A nanobody against a glutaredoxin-like domain from Moraxella cuniculi

Our target was a glutaredoxin-like domain (DUF836) from Moraxella cuniculi: MSTILSPSTRLILAQLNTNKHLLSHAHPDGTQIIAEILACFTTTHAAKTWYLLGTDGCHLCQIATQTVNQALSIITNPPTLATLDLSDSSDLLLVDMLGSSIPILIANNRLLCYPFGLMDITQIINP

Our starting binder was this nanobody: DVQLVESGGGLVQPGGSLRLSCAASESIFGISTRAWYRQGPGEQRELVAVIKYDGRTRYADSVKGRFTISRDNAKNMVYLLMSNLRPEDTAVYYCNRLFREPWGQGTQVTVSS

Computed backbone of the complex, before any changes:
């Protein structure tokens, strides 16, 4: 399978290299973009799951995990935080497009590219 | 604070083979997902092969069955064995951790009859 990503999704994701905040707010195509990204991975998690997209040997991914867990610790009935390794993507185009932006938090129809802090995550929780 | 040295490139005839090597100065590379990229004349850099710490590999469709990525964690080395080379494989080849800058100078592979 050479690509899962639609042409429109590819156009939008290509903009992340120059605008890392493009999907940190509600986007008309956000649901579709995230669904296509997640389709590149084996995801069978229950509803109400957030994903941290990273890779092995990534110190920033460890920091990002700690920051997200801190934000989730204050939420009643929080989502599950699951990790995905970008190198596991079935579509290598996704690896090329997102590689400079990891760690990435995929949550509440948003895509937060590192750097992000507790304030950025709480805005996703309470937009 | 990380030095990456690519080597092993050269001029080869179509159908030939080359083995590229990637040395890294820092132990963090020994636990990281490693990758080979290439950039042909007038082209954008593209991901060619990936090898995870546990040895699992991924390849671009254009090189599947012809290229083999491997690693020696004790020596902090990554290799790319290229077989049945074609003129379109002509490029500068770069190694790195997945998704990192800076890039090394690369090693030139030229496939021509």
């Amino acid at each position: 399978m050479s690509t899962i990503l639609s042409p429109s999704t590819r156009l939008i994701l290509a903009q992340l290299n120059t605008n890392k905040h493009l999907l940190s707010h509600a986007h008309p195509d956000g649901t579709q973009i995230i669904a296509e990204i997640l389709a590149c991975f084996t995801t069978t998690h229950a509803a109400k799951t957030w994903y941290l997209l990273g890779t092995d040997g990534c110190h920033l991914c460890q920091i990002a995990t700690q920051t997200v867990n801190q934000a989730l610790s204050i939420i009643t009935n929080p989502p599950t935080l699951a990790t995905l390794d970008l190198s596991d993507s079935s579509d290598l185009l996704l690896v090329d497009m997102l590689g400079s932006s990891i760690p990435i938090l995929i949550a509440n129809n948003r895509l937060l590219c590192y750097p992000f802090g507790l304030m950025d995550i709480t805005q996703i929780i309470n937009p | 604070d990380v030095q990456l040295v690519e080597s092993g490139g050269g001029l080869v005839q179509p159908g030939g083979s080359l083995r590229l090597s990637c040395a890294a100065s820092e132990s963090i590379f020994g636990i990281s997902t490693r990758a080979w990229y290439r950039q042909g004349p007038g082209e954008q850099r593209e991901l060619v092969a990936v090898i995870k710490y546990d040895g699992r590999t991924r390849y671009a469709d254009s090189v599947k069955g012809r290229f083999t990525i491997s690693r020696d964690n004790a020596k902090n080395m990554v290799y790319l064995l290229m077989s049945n080379l074609r003129p379109e494989d002509t490029a500068v080849y770069y190694c790195n951790r997945l998704f990192r800058e800076p890039w090394g100078q690369g090693t030139q592979v030229t496939v021509s009859s």

The site included the target's Thr55 to Gly57 and much of the stretch from Asp85 to Ile102, where acidic, small polar and hydrophobic side chains mingle. Numbering runs sequentially along each chain and follows no antibody scheme.

All the structures and binding outcomes came from computer prediction, and none was measured. In each round, a script made substitutions in the best design so far, which I'll call the template.

Round 1 changed isoleucine 31 to valine in CDR1 and tyrosine 53 to glutamate in CDR2. If you made these substitutions, predicted binding stayed about level. Neither the starting nanobody nor this variant could be placed reliably on the target.

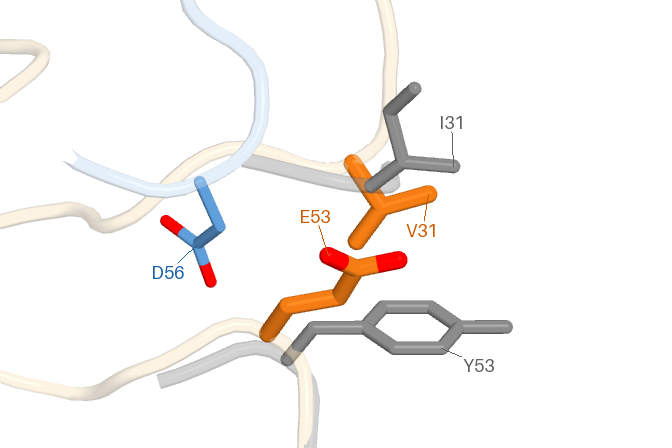
Isoleucine 31 to valine and tyrosine 53 to glutamate, with old side chains in gray, new ones in orange and target Asp56 in blue. The close-ups each come from a single predicted structure, whose polar contacts are dashed; the discussion ignores those that don't recur across predictions.

Following lysine 52 to methionine in CDR2 and phenylalanine 99 to aspartate in CDR3, predicted binding in round 2 was reduced. The added net negative charge might suit an acidic site poorly, but there was no trustworthy structure to support that.

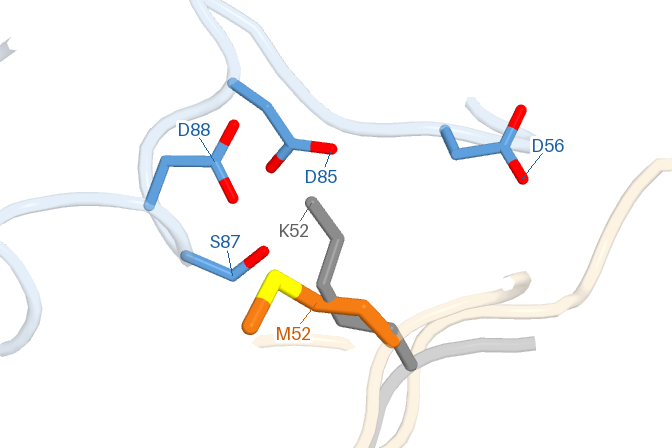
Lysine 52 to methionine, with target Asp56, Asp85, Ser87 and Asp88.

Upon changing arginine 58 to tyrosine in CDR2 and phenylalanine 99 to histidine in round 3, the complex was predicted to form less readily. With the binder's position unresolved, neither substitution could be singled out.

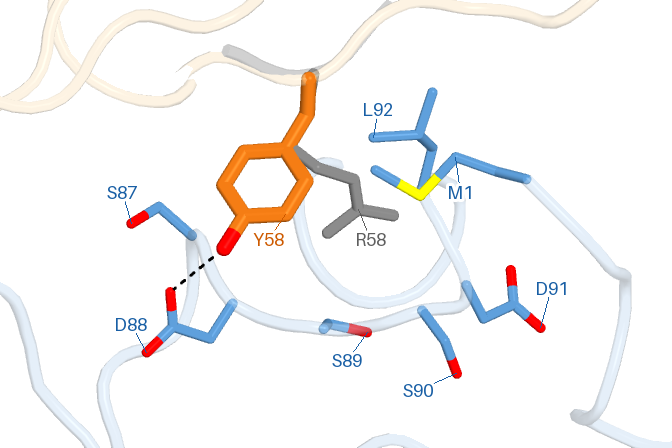
Arginine 58 to tyrosine, with target Met1 and Ser87 through Leu92.

If you changed only phenylalanine 99 to methionine, as in round 4, computed binding hardly moved. A flexible hydrophobic chain replaced the ring, and the docking remained uncertain.

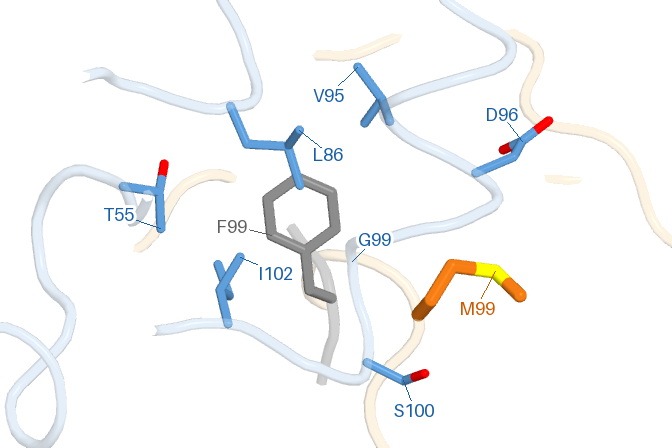
Phenylalanine 99 to methionine, with target Leu86, Val95 and Ile102.

Following isoleucine 31 to alanine and, in CDR3, leucine 98 to lysine, modelled binding in round 5 was essentially unaltered. Both removed branched hydrophobic side chains, but there was no defined interface in which to judge them.

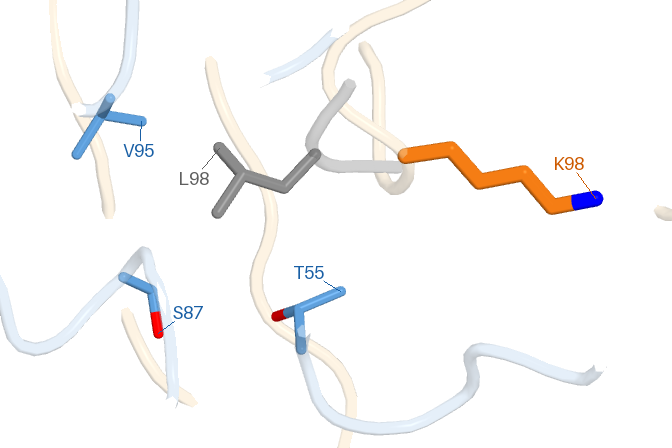
Leucine 98 to lysine, with target Thr55, Ser87 and Val95.

Upon changing arginine 97 to lysine in CDR3, the round 6 complex was expected to form about as readily. The positive charge was preserved, and the binder still found no definite seat.

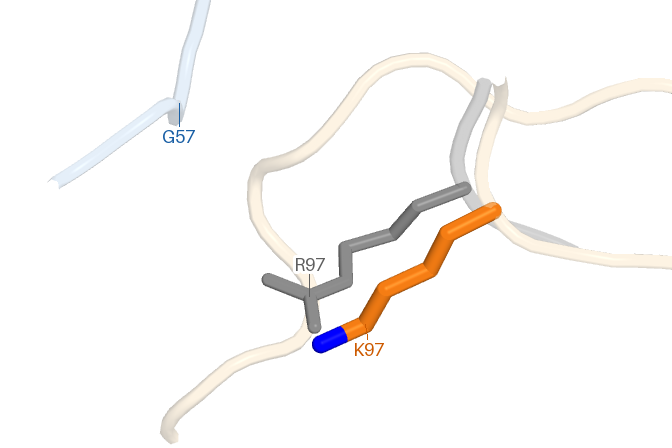
Arginine 97 to lysine, with target Gly57.

If you changed serine 32 to tyrosine in CDR1, as in round 7, predicted binding stayed roughly put. The much larger side chain left the orientation unsettled.

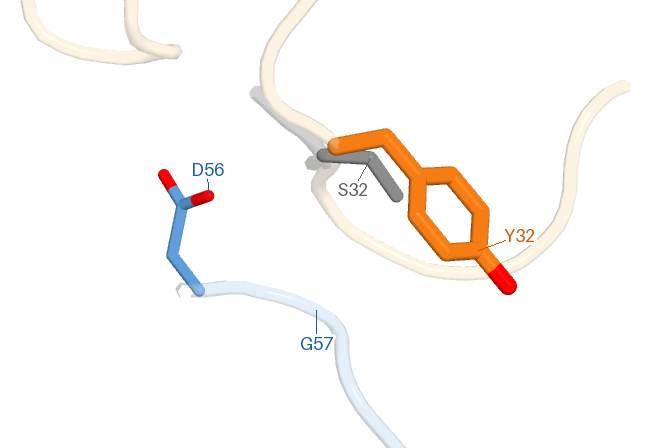
Serine 32 to tyrosine, with target Asp56 and Gly57.

Following isoleucine 28 to asparagine and threonine 33 to tyrosine, both in CDR1, computed binding in round 8 was reduced. One position became more polar and the other bulkier, with no dependable contacts to explain the loss.

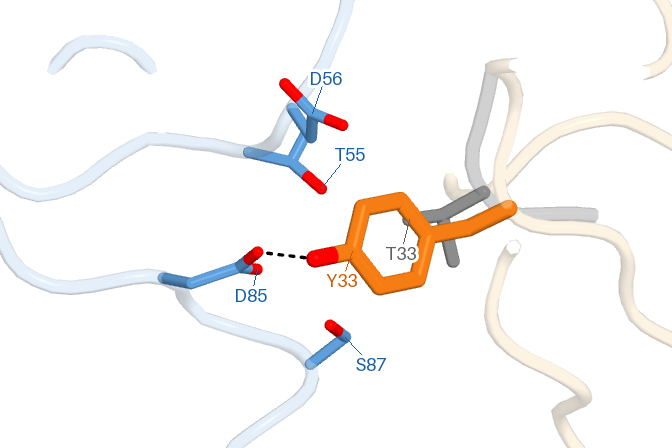
Threonine 33 to tyrosine, with target Thr55, Asp56, Asp85 and Ser87.

Upon changing valine 50 to asparagine in CDR2, the round 9 complex was predicted to form less readily. Perhaps this position preferred a nonpolar side chain, though neither version docked convincingly. The starting nanobody remained the template.

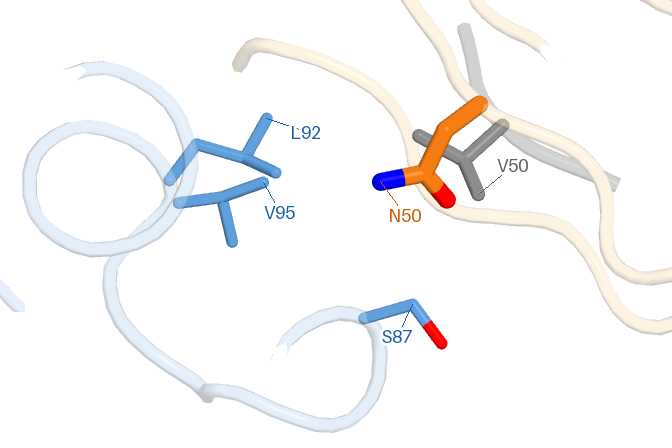
Valine 50 to asparagine, with target Ser87, Leu92 and Val95.

Round 10 changed valine 50 to leucine and tyrosine 53 to lysine. If you made this pair, predicted binding went up sharply. A well-defined complex appeared, with the binder's Leu50 resting against target Ser87, while its Lys53 had no consistent partner. Leucine's extra reach may have helped, as may a positive charge near an acidic surface, but the round could not separate them. Both were carried forward in the new template.

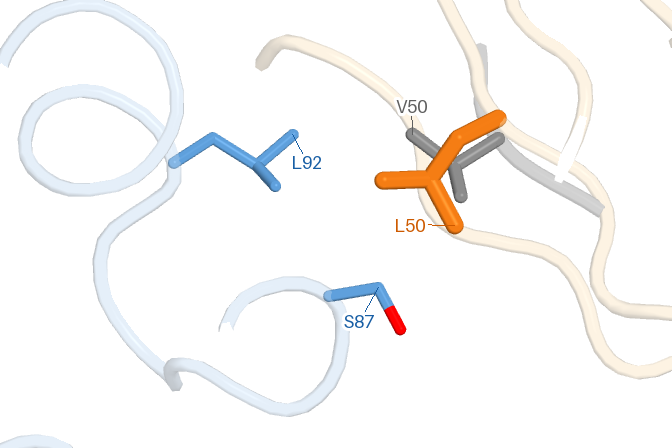
Valine 50 to leucine, with target Ser87 and Leu92.

Following arginine 58 to glutamate in round 11, modelled binding was reduced. The template's Arg58 had hydrogen-bonded to the target backbone at Ser87 and Ser89 and lain against target Leu92. With glutamate, the binder could no longer be placed reliably. A carboxylate cannot donate hydrogen bonds, and the target's nearby Asp88 may have repelled it. The template stood.

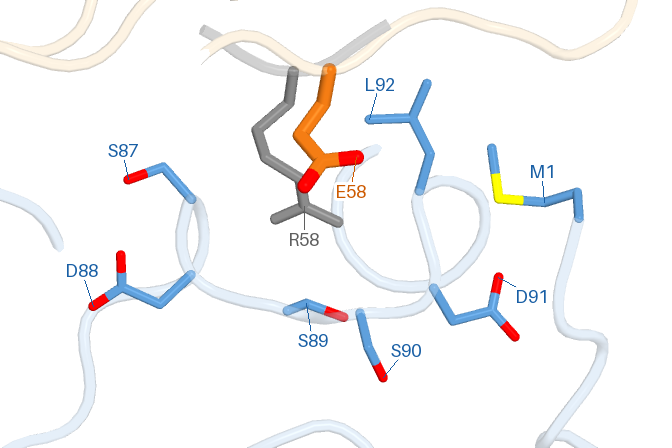
Arginine 58 to glutamate, with target Met1 and Ser87 through Leu92.

Upon changing leucine 50 to asparagine in round 12, the complex was predicted to form far less readily. Leucine had touched target Ser87, whereas asparagine left the whole arrangement uncertain and was discarded. The two are fairly close in size, so polarity was the likelier problem, in line with round 9.

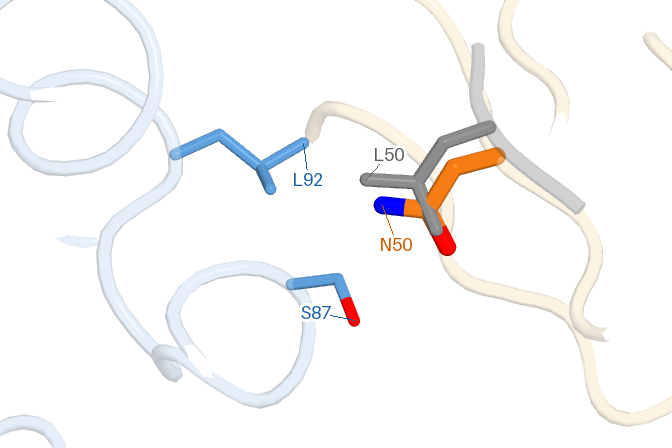
Leucine 50 to asparagine, with target Ser87 and Leu92.

If you changed threonine 33 to tyrosine and phenylalanine 99 to glutamine, as in round 13, computed binding went down. The binder's Thr33 had hydrogen-bonded to target Asp56, while tyrosine lay against target Thr55, Asp85 and Ser87, bonding to the latter two. Its Phe99 had covered target Val95, Asp96 and Gly99, while glutamine met target Cys58.

Elsewhere, the binder's Lys53 gained a salt bridge to target Asp56, but its Lys52 lost a salt bridge to target Asp85 and a hydrogen bond to Ser87. The new contacts apparently did not repay those given up, and neither substitution was kept.

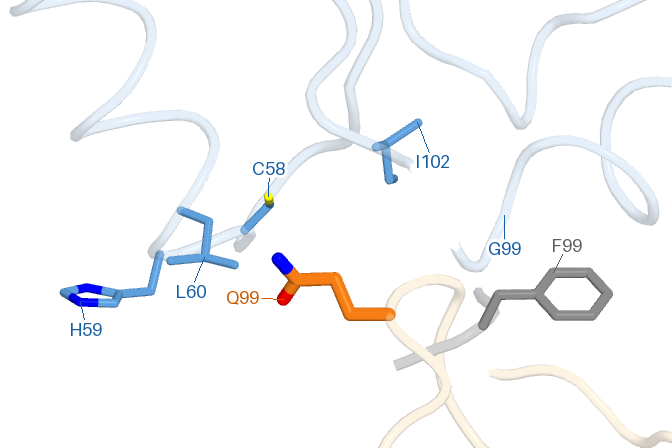
Phenylalanine 99 to glutamine, with the old binder laid onto the new pose, and target Cys58, His59, Leu60, Gly99 and Ile102.

Following arginine 58 to asparagine in round 14, predicted binding was enhanced. Asparagine gave up the bond to the target's Ser87 backbone but kept the one to Ser89 and the contact with Leu92. The binder's Leu50 now reached target Leu92 too, and its framework Leu47 met target Asp96. Taken with the glutamate result, this suggested that a compact, neutral hydrogen-bond donor was enough here, perhaps letting its neighbors settle closer. This became the template.

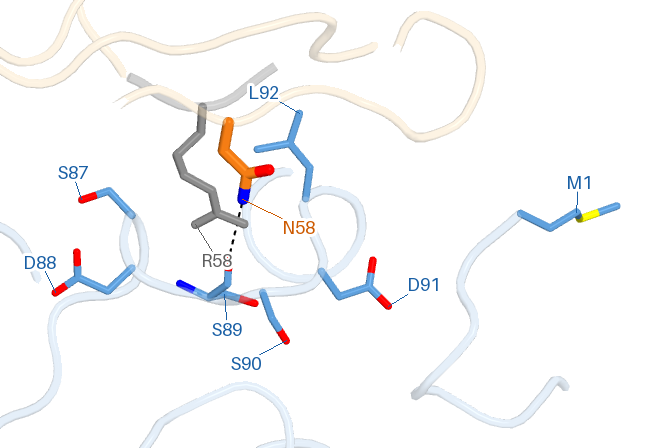
Arginine 58 to asparagine, with target Met1 and Ser87 through Leu92.

Upon changing lysine 52 to tyrosine in round 15, the complex was expected to form far less readily. Lysine had made salt bridges to target Asp85 and Asp88 and a hydrogen bond to Ser87. Tyrosine gave no credible docking, probably because a bulky neutral ring could not replace a positive charge between those acids. Lysine stayed.

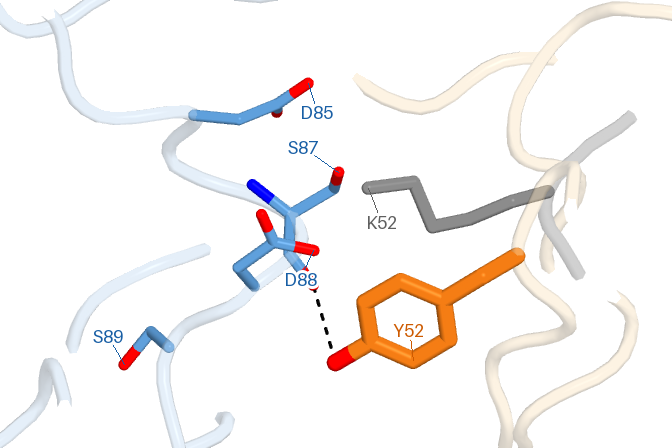
Lysine 52 to tyrosine, with target Asp85, Ser87, Asp88 and Ser89.

If you changed leucine 50 to alanine, as in round 16, modelled binding fell steeply. Leucine had leaned on target Leu92, and with alanine the binder lost its defined position. Being nonpolar was apparently insufficient without the length to reach the target. The template was unchanged.

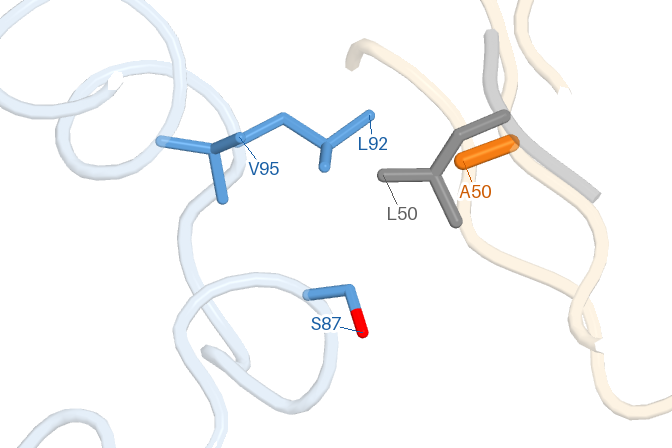
Leucine 50 to alanine, with target Ser87, Leu92 and Val95.

Following leucine 50 to valine and leucine 98 to lysine in round 17, predicted binding was greatly reduced. Where Leu50 had pressed against target Leu92, valine only grazed that residue and Ser87. The binder's Leu98 had sat against target Ser87 and Val95, but lysine merely brushed target Gly99. Its Phe99 also lost touch with target Leu86 and Ile102. New hydrogen bonds from the binder's Thr33 and Arg100 seemingly could not offset the lost packing, and the pair was dropped.

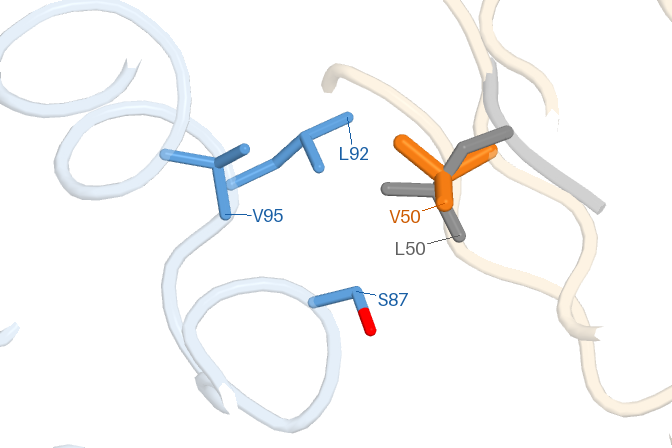
Leucine 50 to valine, with target Ser87, Leu92 and Val95.

Upon changing leucine 98 to isoleucine and phenylalanine 99 to threonine in round 18, the complex was predicted to form far more readily. Isoleucine kept leucine's contacts with target Ser87 and Val95 and took over Thr55 and Leu86, which phenylalanine had covered. The smaller threonine retained only target Ile102. In CDR1, Ile28 and Ile31 now met target Gly57, and Thr33 hydrogen-bonded to target Ser87.

Isoleucine branches closer to the backbone than leucine, and that shape, beside a smaller neighbor, may have let both loops fit more snugly. The credit belonged to the pair, and both entered the template.

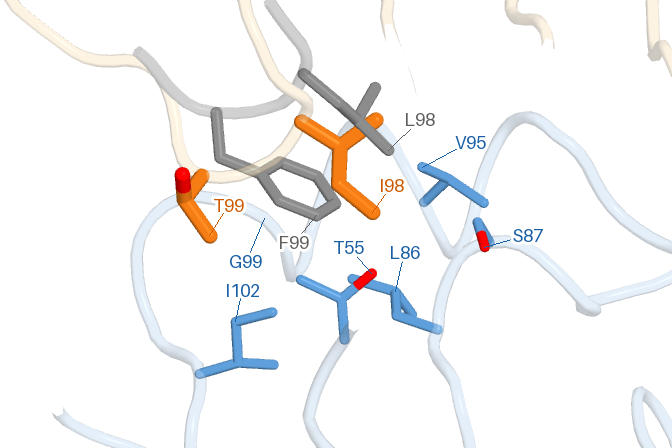
Leucine 98 to isoleucine and phenylalanine 99 to threonine, with target Thr55, Leu86, Ser87, Val95, Gly99 and Ile102.

If you changed leucine 50 to valine and isoleucine 98 to leucine, as in round 19, computed binding dropped a long way. Valine held on to target Leu92 but lost Val95, and Leu98 lacked isoleucine's contacts with target Thr55 and Leu86. The binder's Ile31 also left target Gly57. Both substitutions preserved hydrophobic character, so shape probably mattered, though their shares of the loss were unknown. Neither was kept.

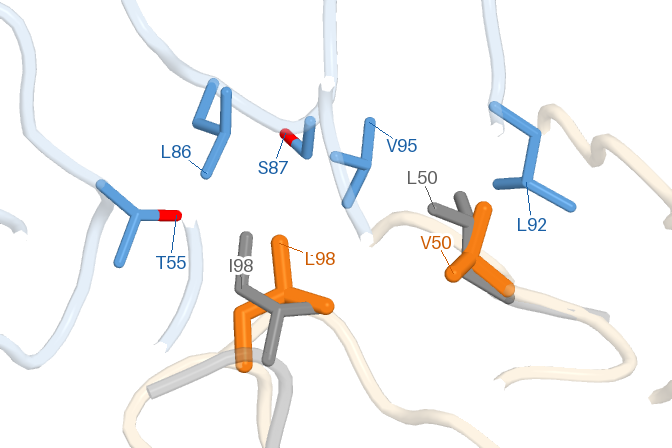
Leucine 50 to valine and isoleucine 98 to leucine, with target Thr55, Leu86, Ser87, Leu92 and Val95.

The best design overall came from round 18, with a confidently modelled interface and far better predicted binding than the start. It carried Leu50, Lys53, Asn58, Ile98 and Thr99: DVQLVESGGGLVQPGGSLRLSCAASESIFGISTRAWYRQGPGEQRELVALIKKDGRTNYADSVKGRFTISRDNAKNMVYLLMSNLRPEDTAVYYCNRITREPWGQGTQVTVSS

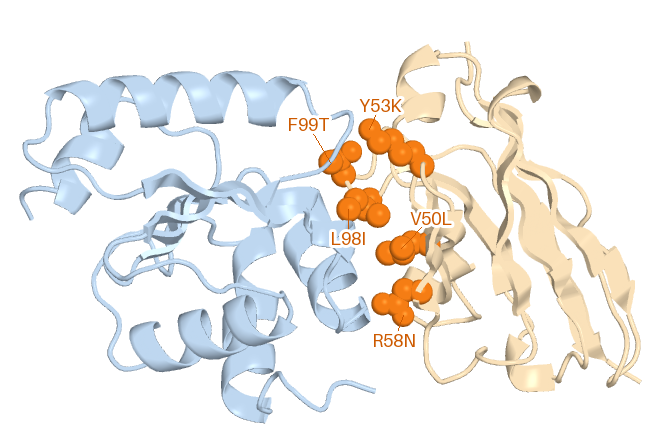
The final complex, with the target in pale blue, the binder in pale orange and side chains that differ from the start as orange spheres.

So what did this target want? The predictions favored well-fitted hydrophobic side chains, with the binder's Leu47 and Leu50 against target Leu92 and Val95. They favored Ile98 over target Thr55, Leu86 and Val95, paired with a small Thr99, while the binder's Ile28 and Ile31 rested on target Gly57.

Around that core, they favored positive charges facing the target's aspartates: Lys52 with Asp85 and Asp88 had the clearest support, and the final model also paired Lys53 with Asp56, Arg56 with Asp88, and Arg100 with Asp96. At binder position 58, they preferred a compact amide bonding to the target backbone. The things to avoid, by these predictions, were a short or polar side chain at 50, an uncharged replacement at 52 and an acid at 58.